Researcher: How does a small protein grip a surface where nonpolar side chains lie among hydroxyls, arginines and backbone groups that need hydrogen-bond partners? That is the problem at this site on a YjbQ family protein from a Chloroflexota bacterium.

Target: MIVETRKPRDFIDVTARVQSVVETASVADGICVVYSPHTTAAITINENADPDVVADLLKAYTDLLGDEARFRHAEGNSGAHALTSLVGPSVSIPIHSGRLVLGRWQAVYFCEFDGPRQRTMHVQVIGERGGSREVPS

Starting minibinder, 77 residues: GEKMVDGYLMAFKLTEKGGYYYFAAVAFDKDGNLVFTYAIDPKIEDTDDSAEEQYEKFKKEAIKEFKEFLKEEEKNQ

The predicted pose of the binder on its target:
């Protein structure tokens, strides 16, 4: 699926989109995998109740990278590659009763590190379709 | 709703929540395996296009994206 990013570095809350896919697939119990096929964009779970959490994470990442001018990659985006590797390309989320098992404060984020871009995100849902099925006897 | 596309079962859903429309589509193969998922950014309620008009546009786009996905899978076999 397509994710439009609008900033050089940003977290995009994709929770509702992923939940809509789980509901449309009609899987009551199983696992949902959310995956970024990019080397400069990642997937994570973090808080979405206070927007300052994301702002502080992005500031912390900038501080962690230090002087990016020292990097040698010809495209000049080694920081984005580093952050993508550190955060990771995917999350796996249990499904119970047709819903993602997320804590009260958890959101699923698509993490842009080299934007703005049009990105791809994959969502895989594993489990039996149809929820509660009764077998006639 | 549901629709057969090139021998696959596609399912589509519109959900209205909190002043937003959520659109999603999935495709299942003949064995019931999920092989494709598609969704777009949530849409604010729009006075110019009805929810039904936006949903029909979404379904056409999702079918187009699924057919392109199938073509790419054939090239990679």
């Amino acid at each position: 699926m397509i994710v439009e990013t609008r900033k050089p570095r940003d977290f995009i809350d994709v929770t509702a989109r992923v939940q809509s896919v789980v509901e449309t697939a009609s899987v009551a119990d199983g696992i949902c995998v959310v995956y970024s096929p990019h080397t400069t964009a990642a997937i994570t779970i973090n808080e979405n109740a206070d927007p300052d959490v994301v702002a502080d994470l992005l500031k912390a990442y900038t501080d962690l990278l230090g002087d990016e001018a020292r990097f040698r990659h010809a495209e000049g985006n080694s920081g984005a590659h580093a952050l993508t590797s550190l955060v990771g390309p995917s999350v796996s989320i249990p499904i119970h009763s047709g819903r993602l098992v997320l804590g009260r404060w958890q959101a699923v984020y698509f993490c842009e590190f080299d934007g703005p871009r049009q990105r791809t995100m994959h969502v895989q849902v594993i489990g039996e379709r149809g929820g509660s099925r009764e077998v006639p006897s | 709703g549901e629709k057969m596309v090139d021998g696959y079962l596609m399912a589509f859903k519109l959900t209205e929540k909190g002043g937003y429309y959520y659109f999603a589509a999935v495709a299942f193969d003949k064995d019931g395996n999920l092989v494709f998922t598609y969704a777009i950014d949530p849409k604010i309620e729009d006075t110019d296009d009805s929810a039904e008009e936006q949903y029909e546009k979404f379904k056409k786009e999702a079918i187009k994206e699924f057919k392109e996905f199938l073509k790419e899978e054939e090239k990679n076999q």

Modeller: All structures and outcomes here are computed, not measured. The binder initially lays a sheet across the target's helical stretch from A16 to A25 and reaches the target's strands at M1, V123 and V125. Binder E2 and D41 form salt bridges with target R129 and R17, respectively. Every replacement is in the binder, and each mutant is made from the incumbent, the best design so far.

Researcher: How should Y22S+L34I+A39S+I40V rank against the start in predicted binding?

Modeller: Below it. Binder Y22 rests on target A16, L34 on target V125, and A39 on target M1 and R17, while I40 only grazes that arginine. The mutant cannot be placed reliably. The serines remove a ring and add polarity at packing positions, which may cost nonpolar contact.

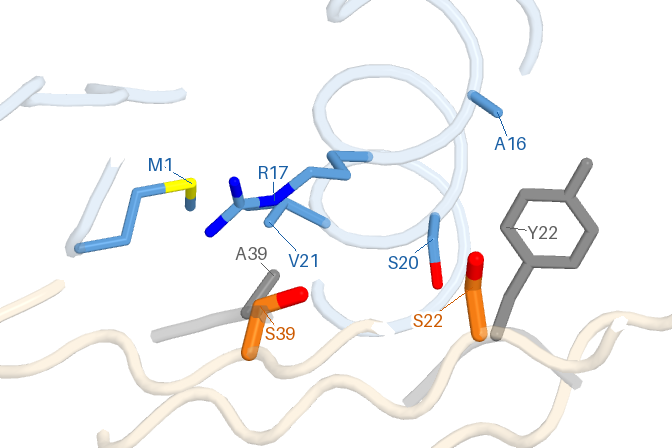
A39S and Y22S near target M1, A16 and R17, with old side chains gray, new ones orange and target residues blue. These views use one predicted model apiece and draw its polar contacts as dashes; a bond that most other predictions lack is treated as absent in the text.

Researcher: What happens to binding with L9F+V26A+F28W+I40F?

Modeller: It likely goes down. Binder L9 and I40 are peripheral, but V26 covers target T24 and A25, and F28 lies against target A25 and R129. No dependable pose emerges. Shrinking the valine while enlarging the neighbouring ring could spoil their fit.

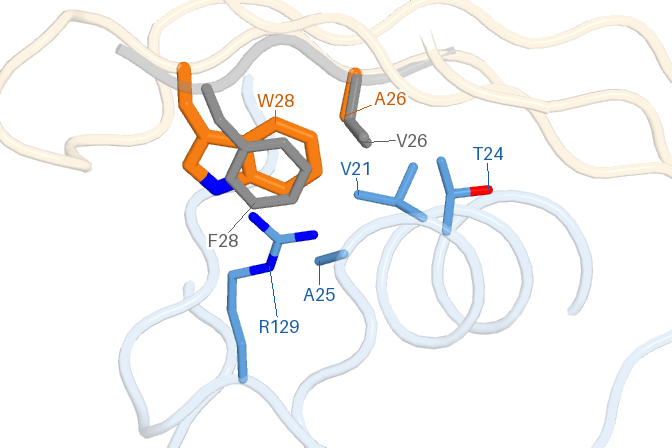
F28W and V26A beside target T24, A25 and R129.

Researcher: What verdict would you give L9I+A25E+I40L+P42R?

Modeller: Neutral; predicted binding is about flat, so the start stays. Binder I9 loses a faint touch on target R129, E25 and L40 remain marginal, and R42 finds no lasting partner. Binder A39 loses its packing against target R17, apparently at little net cost.

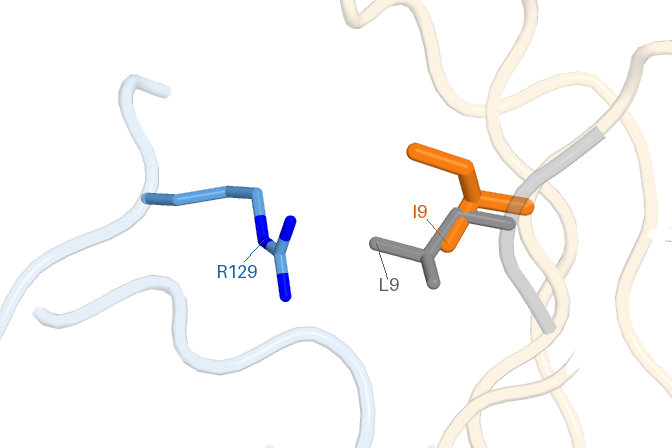
L9I near target R129.

Researcher: What's the binding outcome of A11K+F28Y?

Modeller: A predicted improvement, and this mutant becomes the incumbent. In the binder's second strand, A11 hardly reaches target T24, whereas the longer lysine hydrogen-bonds to target S26. In the third strand, Y28 keeps the ring against target R129 and hydrogen-bonds to the backbone of target A25. Binder Y38 also settles against target M1. Both replacements plausibly supply donors to the polar end of the helix, though their shares cannot be separated.

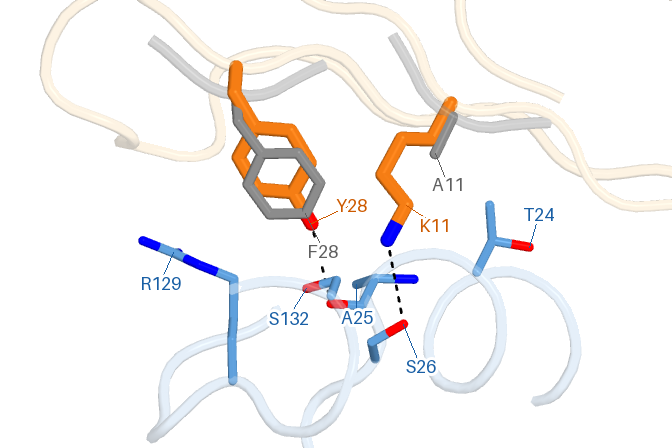
F28Y and A11K with target T24, A25, S26 and R129.

Researcher: Does Y22S+V26H lose predicted affinity?

Modeller: Yes, a great deal. The incumbent uses binder Y22 against target A16 and V26 against target T24 and A25; the mutant has no credible placement. Serine gives up the ring's surface, and a larger, polar histidine may fit poorly where valine meets the helix.

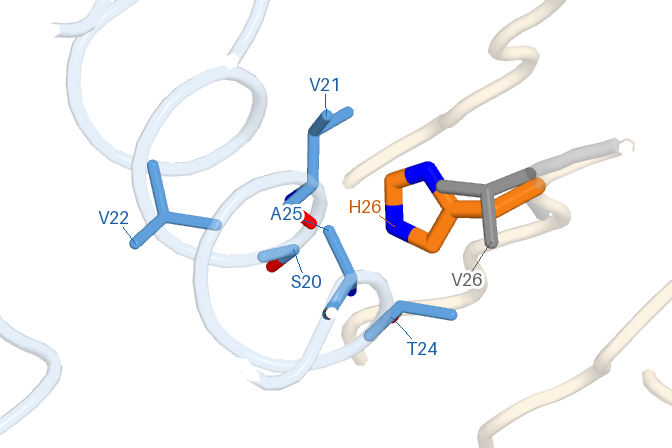
V26H near target T24 and A25, with the mutant laid onto the earlier pose.

Researcher: Any binding benefit from F12H+K13H+Y38M+A39W?

Modeller: None. It's a large predicted liability. Binder F12 skims target T24, K13 leans on target E23 and T24, and Y38 and A39 both meet target M1. The new arrangement is uncertain, but I suspect tryptophan needs more room than alanine occupies beside target M1 and R17.

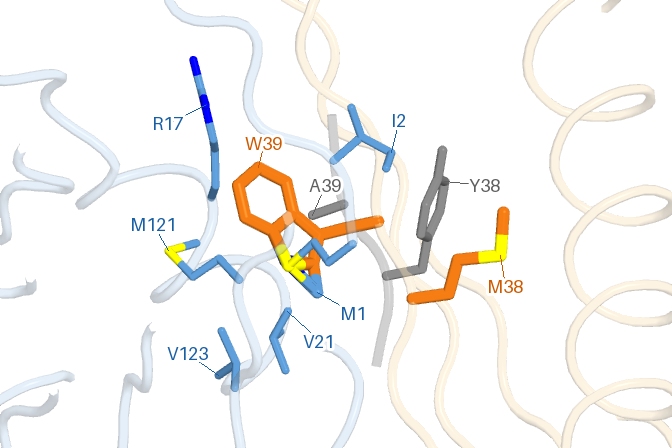
A39W and Y38M near target M1, I2 and R17.

Researcher: Where does F23A+L34M+F36Y+E45K rank against the incumbent?

Modeller: Above it in predicted binding, so all four replacements carry forward. In a binder loop, L34 contacts target V125, while M34 spans target Q124 and V125, perhaps because a flexible, unbranched chain follows the strand better. Binder A23 just brushes target S20; Y36 and K45 make no steady contact. Meanwhile binder Y28 and T37 lose their hydrogen bonds to the target backbone, and V26 loses target A25, so the contacts only partly explain the gain.

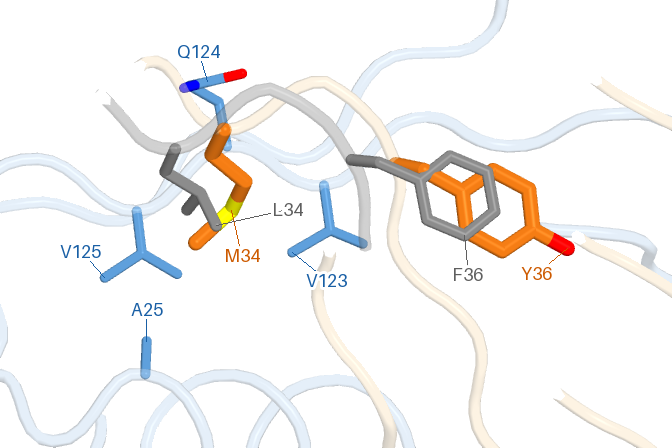
L34M and F36Y near target V123, Q124 and V125.

Researcher: What does A25R+G32M do to binding?

Modeller: It likely falls sharply. Binder A25 and G32 only graze target T24 and R129, respectively, and the mutant yields no trustworthy pose. Those slight contacts don't explain the loss. Glycine permits unusual loop angles, so the binder's own shape may suffer.

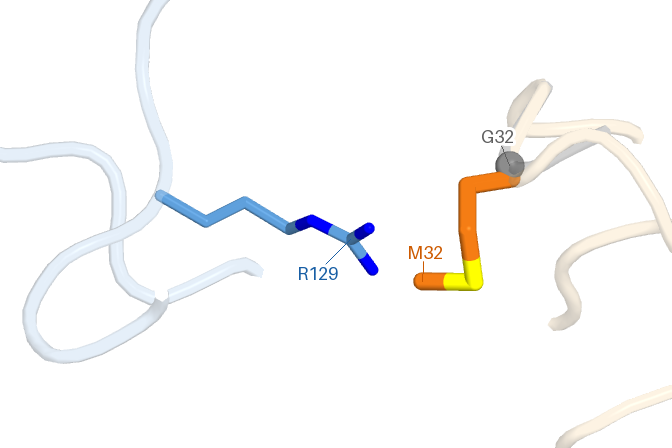
G32M near target R129, with the mutant laid onto the earlier pose.

Researcher: Your verdict on E16R+T37A?

Modeller: Unfavourable; predicted binding goes down. Binder position 16 has no steady target contact with either charge. In the fourth strand, T37 contacts target V21 and V123, while A37 here keeps only V21. Binder P42 also leaves target A16, although Y38 gains target M1. The thinner packing may matter, but alanine alone cannot be blamed.

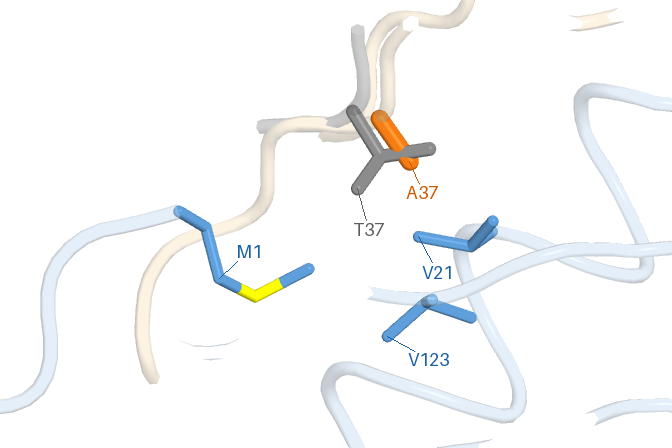
T37A with target M1, V21 and V123.

Researcher: And the outcome of K17F+I40N?

Modeller: A large predicted reduction. Binder K17 has no lasting contact, whereas F17 lies against target A16 and Q19; N40 stays marginal. Binder Y28 regains its hydrogen bond, but D41 loses its salt bridge to target R17, P42 leaves target A16, and M34 leaves target Q124. The new ring contact may come at the price of shifting the whole interface.

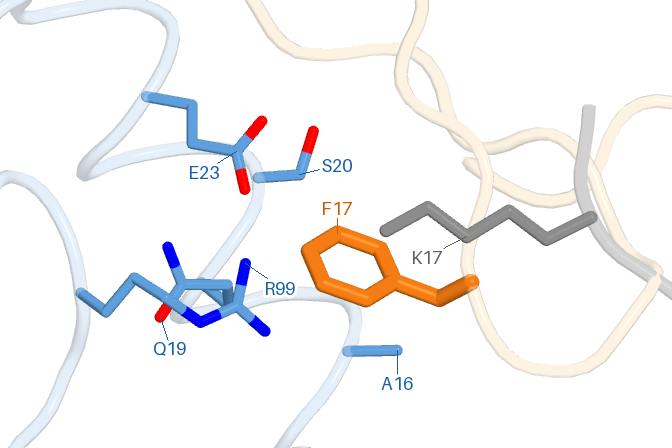
K17F near target A16 and Q19, with the old binder laid onto the new pose.

Researcher: Is affinity expected to drop with T37N+I40Q+D41E+P42G?

Modeller: Yes, predicted affinity is lost. Binder N37 keeps target V21 but trades packing on target V123 for a hydrogen bond to its backbone. Binder E41 does not reproduce aspartate's salt bridge, and Q40 and G42 lose touch with the target. Binder Y28 regains its hydrogen bond, but K11 loses one to the backbone of target T24, and M34 leaves target Q124. The new polar contacts apparently don't repay the losses.

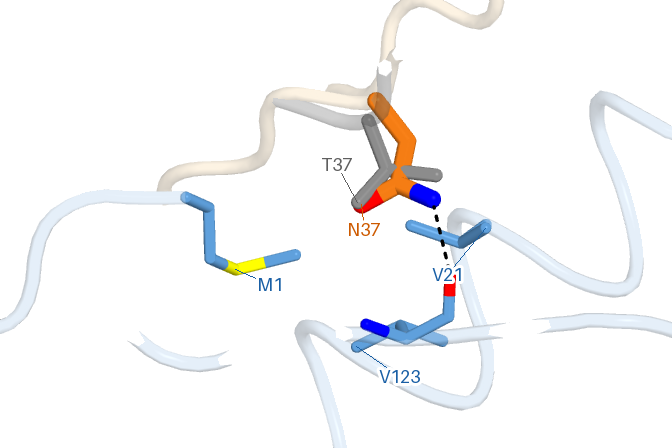
T37N with target M1, V21 and V123.

Researcher: Does binding benefit from K17E+A24T+Y28I+M34L?

Modeller: No, it is predicted to suffer badly, and no reliable pose remains. Binder A24 sits against target S20 and V21, where a branched threonine may crowd the helix. Y28I removes the ring beside target R129. Binder K17 has no steady partner to lose, and M34L merely restores the starting residue.

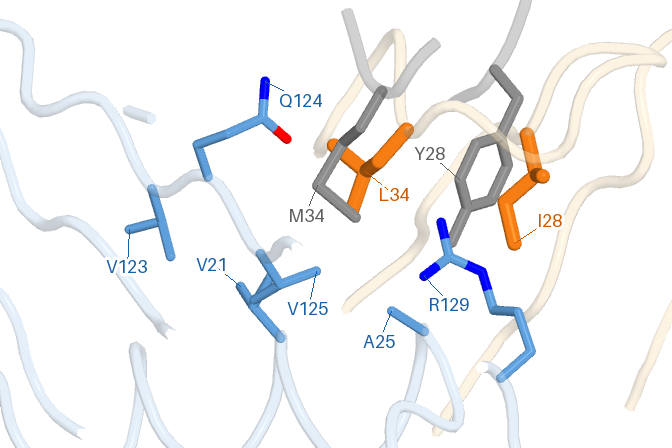
M34L and Y28I near target Q124, V125 and R129.

Researcher: How does A24I+A25L+M34W+Y38F rank?

Modeller: Far below the incumbent in predicted binding. Binder A25 and Y38 have only glancing contacts, but A24 meets the target helix and M34 meets target Q124 and V125. The mutant's position is unresolved. Isoleucine and tryptophan are both hydrophobic, yet their bulk could hold the surfaces apart.

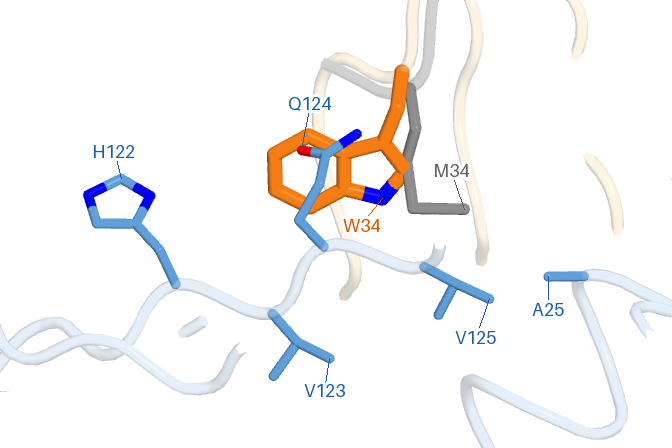
M34W near target Q124 and V125, with the mutant laid onto the earlier pose.

Researcher: What happens with K13E+A24M+V26A+M34K?

Modeller: Binding likely drops steeply, with no convincing pose. K13E puts an acid beside target E23, and M34K brings charge toward nonpolar target V125. A24M enlarges the side chain facing target S20 and V21, while V26A shrinks the one facing target T24. Any of these could contribute.

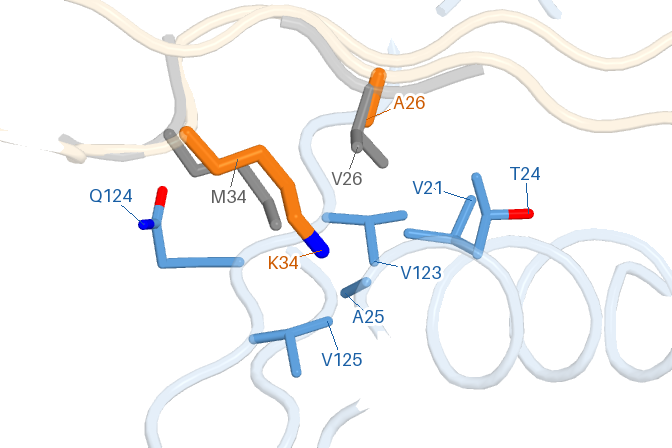
M34K and V26A near target T24, Q124 and V125, with the mutant laid onto the earlier pose.

Researcher: What verdict for T37A+I44V+S50T+F58E?

Modeller: Favourable; predicted binding goes up, making this the incumbent. Binder A37 keeps threonine's contacts with target V21 and V123 and adds a backbone-to-backbone hydrogen bond with target M1. Binder A39 gains a backbone hydrogen bond to target R17, and E65 meets target I2, although D41 loses its salt bridge. The other three replacements make no steady target contact. They may adjust how the binder sits, since T37A fares worse alongside E16R and its effect seems to depend on context.

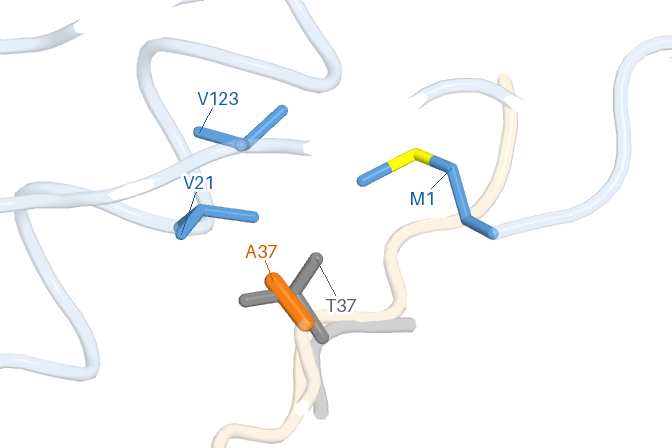
T37A beside target M1, V21 and V123.

Researcher: What's the outcome of V26L+Y28K?

Modeller: A large predicted reduction. Binder V26 contacts target T24 and A25, and Y28 rests on target R129; the mutant cannot be positioned with confidence. Leucine may be the wrong shape for valine's space, and lysine replaces a ring with a positive charge that could repel the arginine.

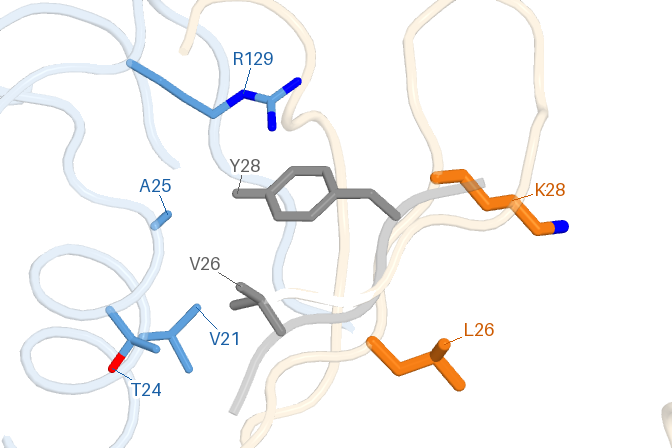
V26L and Y28K near target T24, A25 and R129, with the mutant laid onto the earlier pose.

Researcher: Does F12K+Y38F+A39G+I40V lose predicted affinity?

Modeller: Yes, heavily, and its placement is uncertain. Binder F12, Y38 and I40 scarcely touch the target, whereas A39 contacts target M1 and R17. Glycine removes that methyl group and may loosen the strand. A lysine replacing F12 might also disturb the binder's fold.

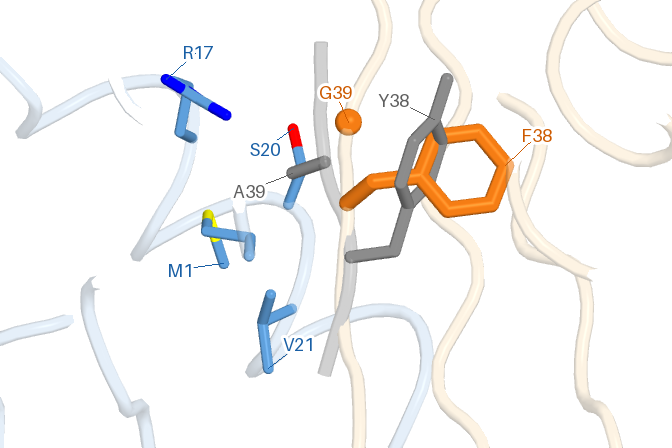
A39G and Y38F near target M1, R17 and V21, with the mutant laid onto the earlier pose.

Researcher: Which design comes out best overall?

Modeller: The one combining A11K+F28Y, F23A+L34M+F36Y+E45K and T37A+I44V+S50T+F58E. It is predicted to bind far better than the start, with a confidently modelled interface.

Final sequence: GEKMVDGYLMKFKLTEKGGYYYAAAVAYDKDGNMVYAYAIDPKVKDTDDTAEEQYEKEKKEAIKEFKEFLKEEEKNQ

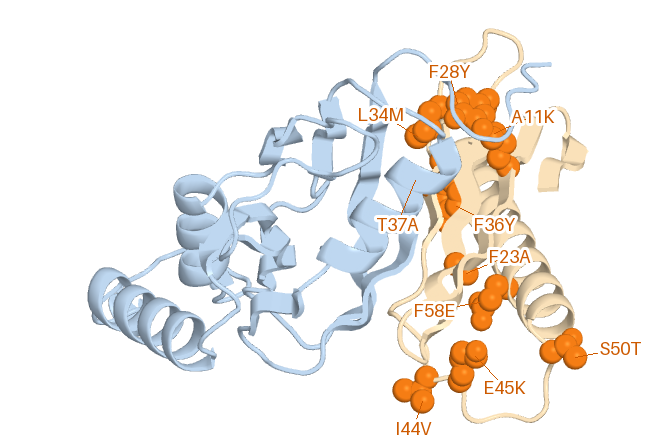
The final complex, with the target pale blue, the binder pale orange and side chains that differ from the start as orange spheres.

Researcher: What does this target want from a binder?

Modeller: The predictions favour a close-fitting sheet with small nonpolar side chains at its centre. That means binder A24 against target S20 and V21, V26 against target T24 and A25, and A39 against target M1 and R17. In the final context, binder A37 covers target V21 and V123 while its backbone bonds to target M1.

Around the edges, they favour a long donor, binder K11, for target S26 and the T24 backbone; a ring, Y28, against target R129; and flexible M34 along target Q124 and V125. Binder K13, P42 and E65 add contacts with target T24, A16 and I2, respectively. The salt bridge to target R17 appears dispensable.

They disfavour enlarging binder position 24, changing the size of 26 or 39, removing the ring at 28, and putting a bulky ring or a charge at 34. Because every mutant combines replacements, these are inferences from patterns, with no single replacement isolated.